# Varying a nanobody against a DUF3870 domain-containing protein

The target is a DUF3870 domain-containing protein from Bacillota.

Target sequence: MNTVFIAGHAKLPSGMAAKSIYETLTITAEIDKKYGVIVTAGCTLATDHGKQFVQTILKGHSLQDGIQFPLDHIKRHYLGKAGNALASALMDLFKQYEQYQKSAYVQEECGVISAPSSRMNR

Starting nanobody, numbered sequentially along the chain: QLQLVESGGGLVQAGGSMRLSCAASGSYLDYSSGWHRQAPGKQRELVAAITEGVTSYDDSVKGRFTISRDNTKNTVYLQMNSLKVEDTAVYYCARIVIDGESEKYWGQGTQVTVSS

This is the structural model for those sequences.
Amino acid sequence: MNTVFIAGHAKLPSGMAAKSIYETLTITAEIDKKYGVIVTAGCTLATDHGKQFVQTILKGHSLQDGIQFPLDHIKRHYLGKAGNALASALMDLFKQYEQYQKSAYVQEECGVISAPSSRMNR
Amino acid sequence: QLQLVESGGGLVQAGGSMRLSCAASGSYLDYSSGWHRQAPGKQRELVAAITEGVTSYDDSVKGRFTISRDNTKNTVYLQMNSLKVEDTAVYYCARIVIDGESEKYWGQGTQVTVSS
């Protein structure tokens, strides 16, 4: 399968002077390795409506284009702390995706450097 | 193999309107489509996207641009109204096809020039 699963979490900051009580919200995505396209997405929201919303706004989106468009949808359609948690979880997921890309790039560069290269097709 | 052809660009006065078309040859696509633009000296940026009827727009074009899809012609459109000089760029359409694997296709681009 040419996909990876990546998750993003929204967590309460540790050590804050005034704590907000939050449960961890997780967004999960199956992501195409080649173009960063979200094939499926899910979340730990309790309702089917919330789960369907996350799938609707994320499916088909390429993470190579950033996440501003899905973030805008969240801001418009999910008010209050649930919306903030979704946005934070999505930002965390994108951070993990960027780290995945850096690891994959380093591994490709090492492989290319170690292999003979063709001068005819530079 | 899928090829995308953008058309409809050209020269237009500020405040004017223009409609770009992105026709696909080969196969019909129901998946995600988008328009990107690249102004001289700048990075290519996503301006509008459509996935299963859900449309998204960059803040700079919101309310002025409308993306749409005509499945019978296998064509994605970008209606651009109230054009500004800063909209001057080469506009590229992109489509993502799912056929076991995801594939992303780019058109060759169409120039849009907005004169003041």

Every structure and binding outcome here comes from computation, not measurement.

## CDR2 and the helix around target F69

The first variant carries A49F and V54Q in CDR2 and is expected to bind about as tightly as the start. F49 keeps alanine's contact with target F69 and also reaches G60 and H61. Q54 still lies against target H73, adding a hydrogen bond to it and a contact with I57. The extra contacts bring no clear predicted benefit, so the start remains the running best.

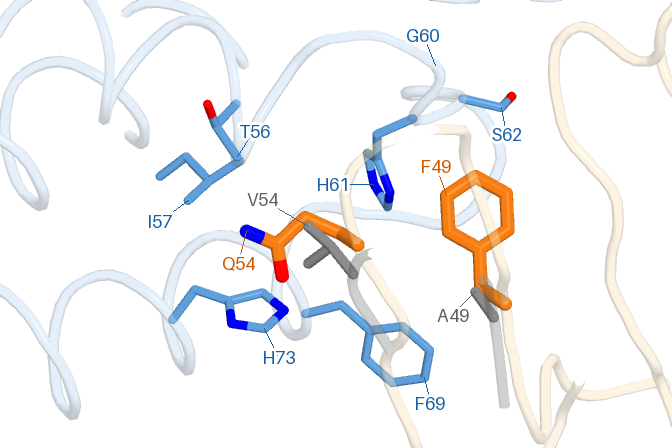
A49F and V54Q near target I57, G60, H61, F69 and H73, with old side chains gray, new ones orange and target residues blue. Throughout, dashed lines are the polar contacts of just the one model drawn; some don't hold up in repeat predictions, and the text doesn't count them.

T55A with S56Y is predicted to render the binder far less potent than the running best. Binder T55 only grazes target H73, whereas S56 hydrogen-bonds to H73 and rests on F69. The variant has no reliably predicted pose, so its new contacts are unknown.

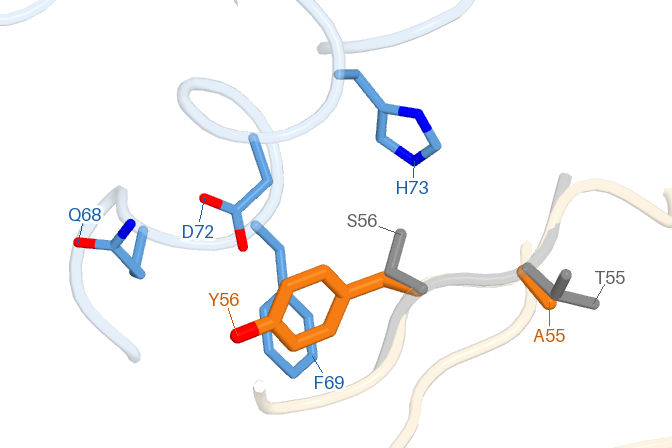
T55A and S56Y overlaid on the earlier pose, near target F69, D72 and H73.

## The CDR3 and CDR2 contact patches

In simulations of the complex, the CDR3 variant with E101N and K104L is predicted to bind far less favorably than the running best. Binder E101 has no stable contact, but K104 lies against target Y35 and forms a salt bridge with D65. The variant's placement is uncertain, though leucine clearly cannot keep that charge pairing.

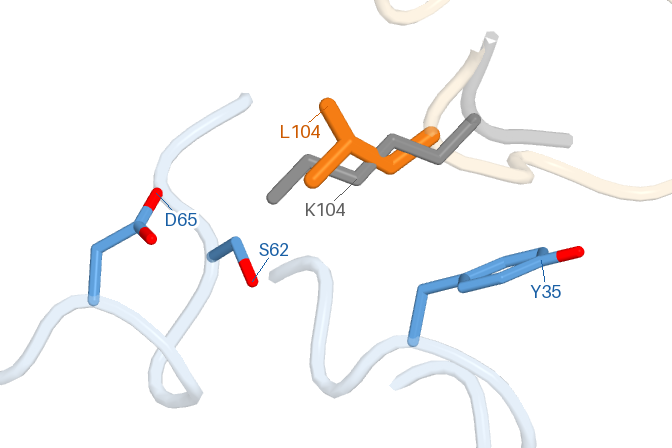
K104L overlaid on the earlier pose, near target Y35, S62 and D65.

With S56R, the binder is expected to bind far less tightly. No dependable pose emerges. Arginine is much longer than serine and may not fit where the small hydroxyl group meets target H73.

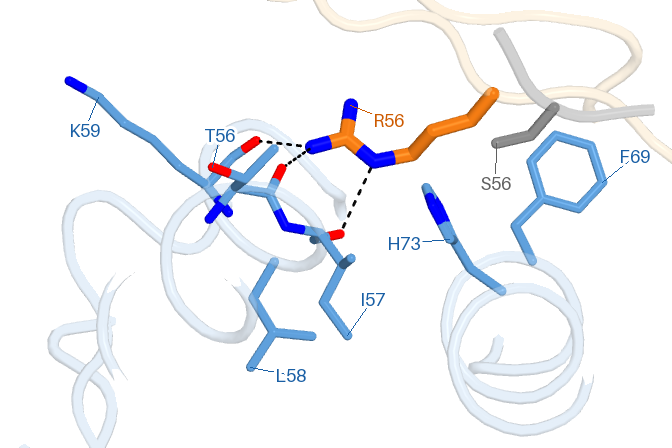
S56R with target I57, K59, F69 and H73.

T51D in CDR2 with I96W in CDR3 is predicted to make the binder much less potent. Binder T51 brushes target K59 and G60, while I96 makes a hydrophobic contact with V37 on a target strand. The new charge or the bulky tryptophan could be responsible, but the mutations come together and yield no trustworthy structure.

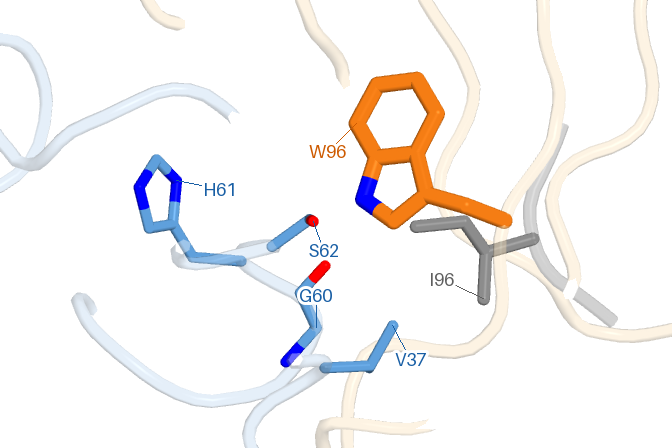
I96W overlaid on the earlier pose, near target V37, G60, H61 and S62.

The variant with S102K and K104R is computed to bind much less favorably than the running best. Binder S102 sits against target D32 and V37, where lysine would need more room. Arginine preserves the charge at 104 but changes its shape. With no settled pose, the two effects cannot be told apart.

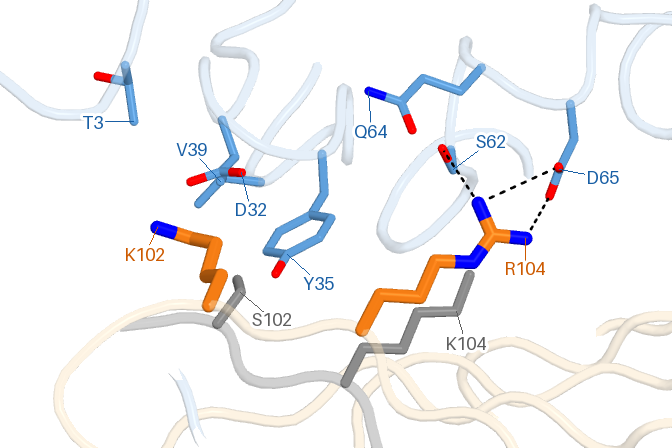
S102K and K104R with target D32, Y35, V39 and D65.

With E52N in CDR2, the binder is expected to bind about as tightly as before. The salt bridge from E52 to target K59 gives way to glancing contacts with target T56 and K59, and binder S32 loses its hydrogen bond to the backbone of target G60. That salt bridge therefore seems dispensable. The running best is unchanged.

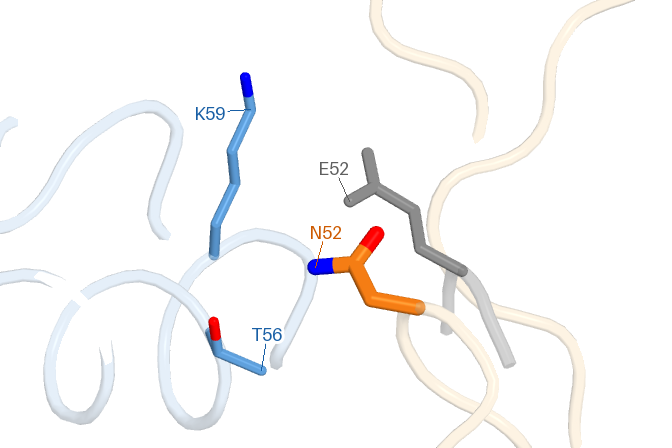
E52N beside target T56 and K59.

K104I is predicted to leave the binder far less potent than the running best. Isoleucine is branched and uncharged, so it cannot replace lysine's salt bridge to target D65 and may fit poorly against Y35. This is an inference, since the variant cannot be placed with confidence.

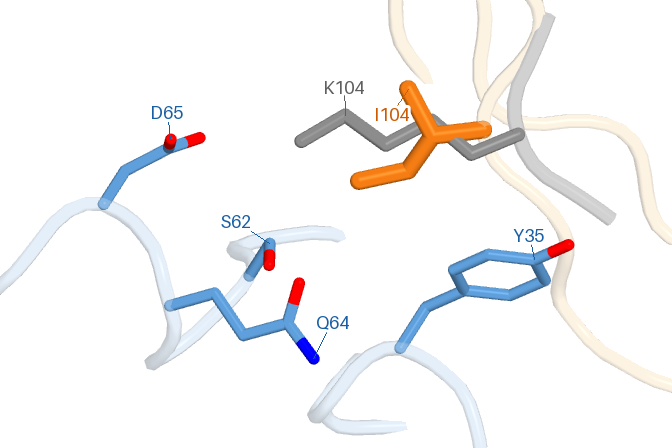
K104I overlaid on the earlier pose, near target Y35, Q64 and D65.

In simulations, the S102K variant is predicted to bind far less favorably than the running best. Lysine might seem a natural partner for target D32, yet no convincing pose results. The space that serine occupies beside target D32 and V37 may not suit a long, charged chain. This mutation alone could account for the result of its earlier pairing with K104R.

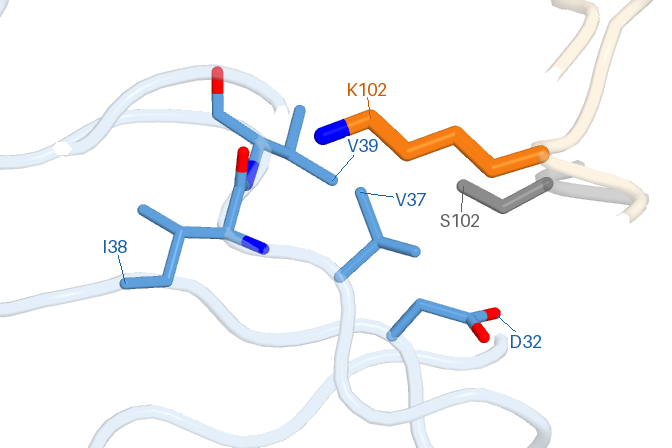
S102K overlaid on the earlier pose, near target D32, V37 and V39.

With K104F, the binder is expected to bind much less tightly. An aromatic ring could in principle stack on target Y35, but the prediction settles on no clear arrangement. Like isoleucine, phenylalanine offers no charge to target D65.

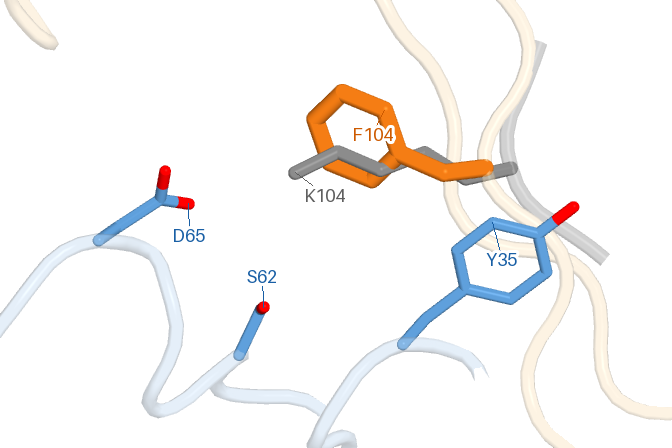
K104F overlaid on the earlier pose, near target Y35, S62 and D65.

Y57I in CDR2 with K104M greatly reduces the binder's predicted potency. Binder Y57 only skims target F69 and D72. Methionine resembles lysine in length and flexibility but lacks its charge, which again suggests that the charge matters. The pose is unresolved, however, and Y57I may contribute.

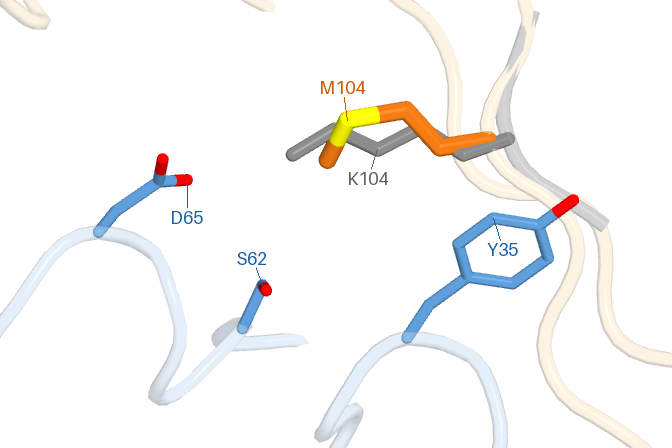
K104M overlaid on the earlier pose, near target Y35, S62 and D65.

## CDR2 between the target's helix and K59 loop

The variant with S56Y and Y57I is modelled as binding far less favorably than the running best. It removes the serine that hydrogen-bonds to target H73, along with the neighboring binder ring that lightly meets F69 and D72. No reliable structure shows what replaces those contacts.

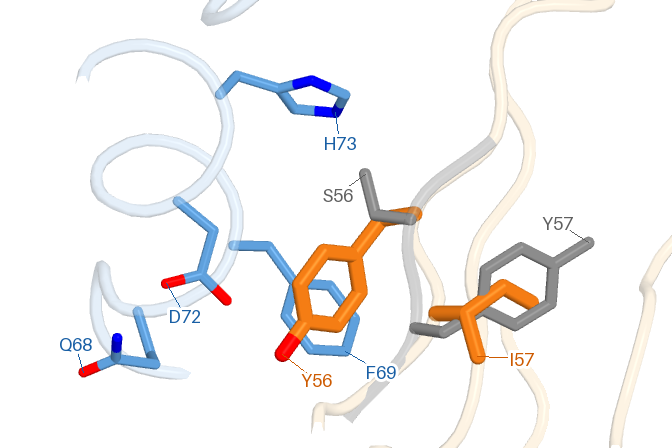
S56Y and Y57I overlaid on the earlier pose, near target F69, D72 and H73.

With T51E and Y57F, the binder is expected to bind far less tightly. Both original residues make only marginal contact and the new pose is uncertain, so contacts do not explain the loss. Both variants with an acid at 51 fare badly despite nearby target K59, though neither tests that change alone.

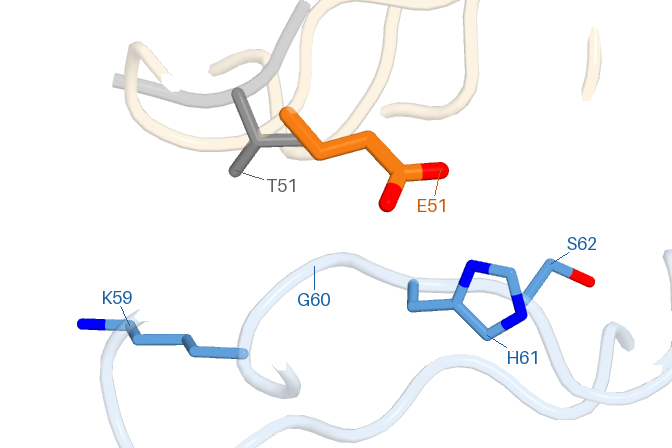
T51E with target K59, G60, H61 and S62.

S56Y on its own is predicted to render the binder far less potent. It too lacks a credible pose, and it could explain the losses in both pairs that include it. Tyrosine and arginine differ chemically but are both large, suggesting that size is the difficulty beside target F69 and H73.

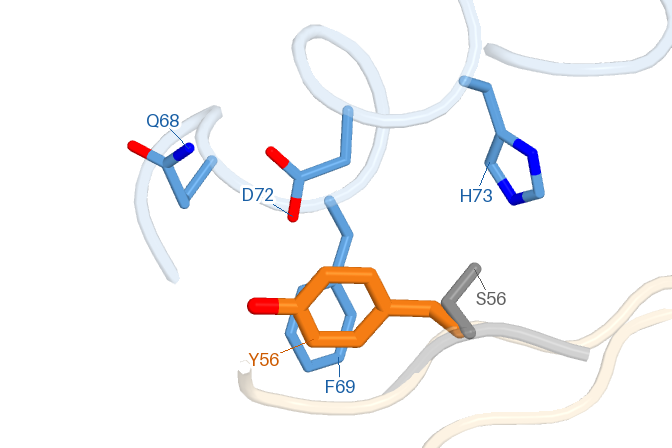
S56Y overlaid on the earlier pose, near target Q68, F69, D72 and H73.

In simulations, the variant with T51Y and D58W is predicted to bind far more favorably, and it becomes the running best. Y51 rests against target K59 and G60, which threonine hardly reaches. W58 lies on target Q68 and F69, where aspartate only grazes F69. Broad aromatic surfaces plausibly fill out two loose CDR2 contacts, although this pair cannot show which matters more. In CDR1, binder Y31 loses its contact with target G60.

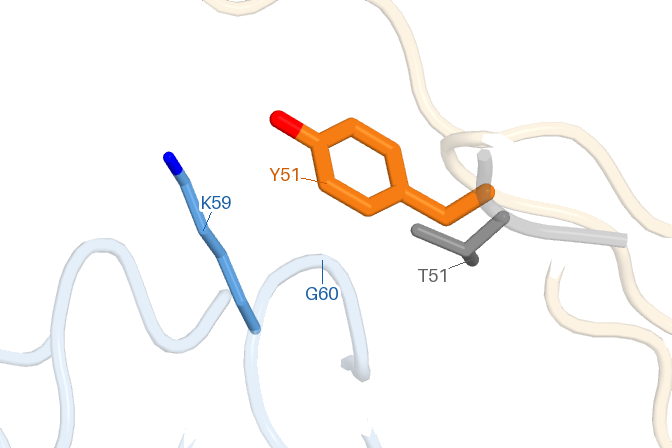
T51Y beside target K59 and G60.

## The CDR loops around target V37, G60 and F69

With S102V added, the binder is expected to bind more tightly. In the running best, S102 hydrogen-bonds to target D32 and touches D32 and Y35. Valine gives up that bond and sits against D32 and V37, while binder E103 gains a hydrogen bond to target Y35. A compact hydrophobic group seems to suit V37 where the long, charged lysine does not. S102V is carried forward.

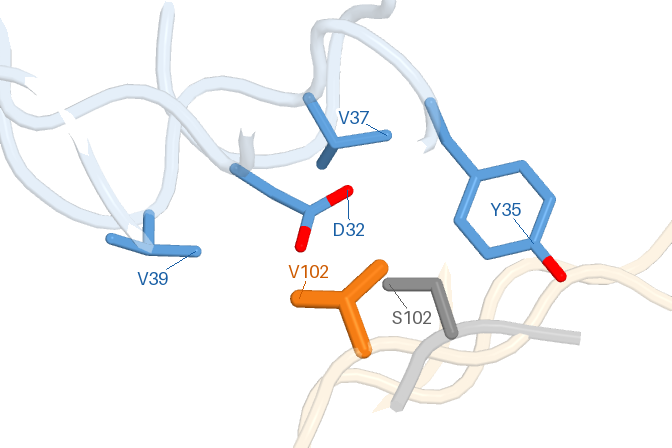
S102V with target D32, Y35, V37 and V39.

S56R, now tested on this running best, is predicted to make the binder far less potent. Arginine keeps contact with target F69, reaches target I57 and hydrogen-bonds to its backbone, and binder K62 gains a contact with target R76. But target H73 loses hydrogen bonds from both binder S56 and the backbone of binder T55. The new contacts apparently cannot make up for them.

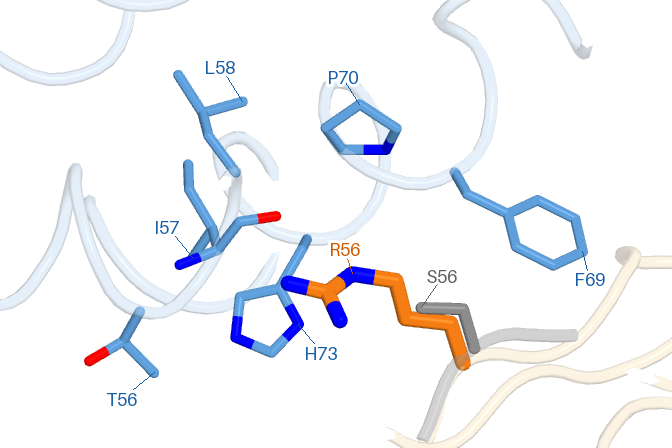
S56R with target I57, F69, P70 and H73.

The variant with W58D and I98L is computed to bind more favorably, and it becomes the running best. The restored D58 still touches target F69 but gives up Q68. In CDR3, residue 98 moves from target V37 to K59, whose long hydrocarbon stem can suit leucine. Binder Y51 loses contact with target G60. Neither mutation is isolated, but tryptophan at 58 appears unnecessary in this setting.

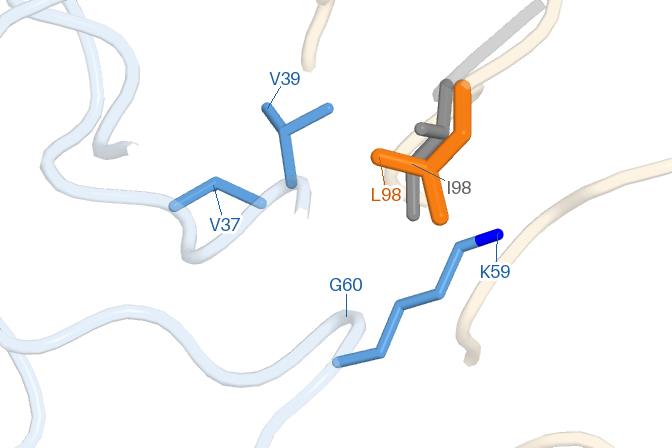
I98L with target V37, V39, K59 and G60.

With S32R in CDR1 and V54I in CDR2, the binder is expected to bind less tightly, and neither mutation is kept. R32 stays against target G60 but trades serine's hydrogen bond to that backbone for a contact and hydrogen bond with H61. I54 touches target H73 just as valine does. The exchange at 32 is a plausible cause, though extra bulk at 54 cannot be excluded.

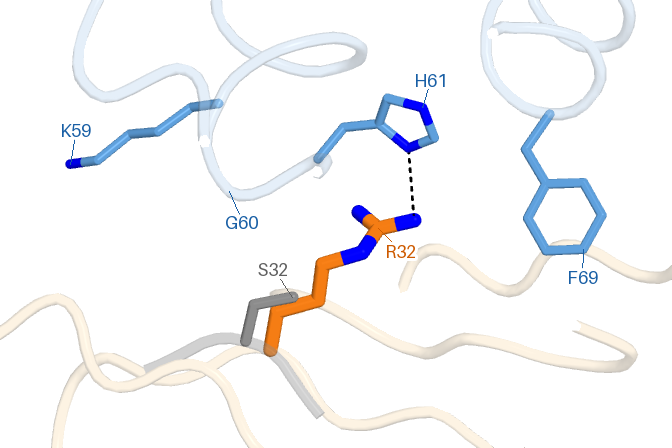
S32R with target K59, G60, H61 and F69.

## The whole interface

The best design overall carries T51Y, I98L and S102V. It is predicted to bind far more tightly than the start, and its interface is modelled with confidence.

Final sequence: QLQLVESGGGLVQAGGSMRLSCAASGSYLDYSSGWHRQAPGKQRELVAAIYEGVTSYDDSVKGRFTISRDNTKNTVYLQMNSLKVEDTAVYYCARIVLDGEVEKYWGQGTQVTVSS

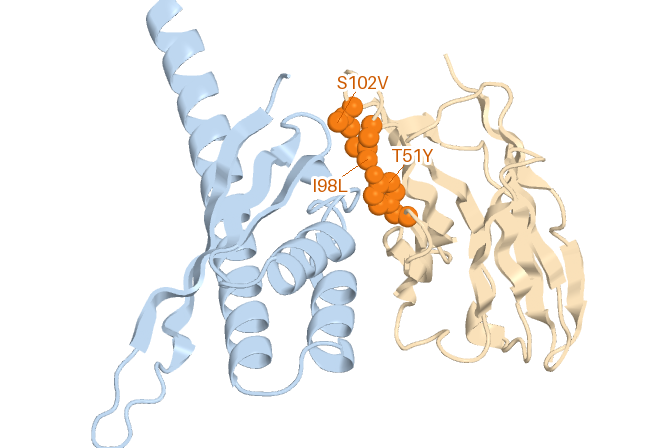
The final complex, with the target pale blue, the binder pale orange and the T51Y, I98L and S102V side chains as orange spheres.

At the target's F69 and H73 helix, the predictions favor a small hydrogen-bonding serine at binder position 56, supported by the T55 backbone and by packing from L46, A49, V54 and D58. Framework K62 adds a salt bridge to target D72. At the target's K59 and G60 loop, they favor aromatic Y51 and aliphatic L98 against K59, though neither is tested alone, with binder D30 pairing with its charge and S32 bonding to the G60 backbone.

Around target V37 and Y35, the predictions favor modestly sized hydrophobic side chains on the binder, I96 and V102, alongside E103 and lysine at 104. That lysine seems worth keeping, although the final model shows its contact with Y35 without the D65 salt bridge. The clearest things to avoid are large residues at 56, lysine at 102 and hydrophobic replacements at 104. Acids at 51, tryptophan at 96 and arginine at 32 are also suspect, but only on the evidence of paired mutations.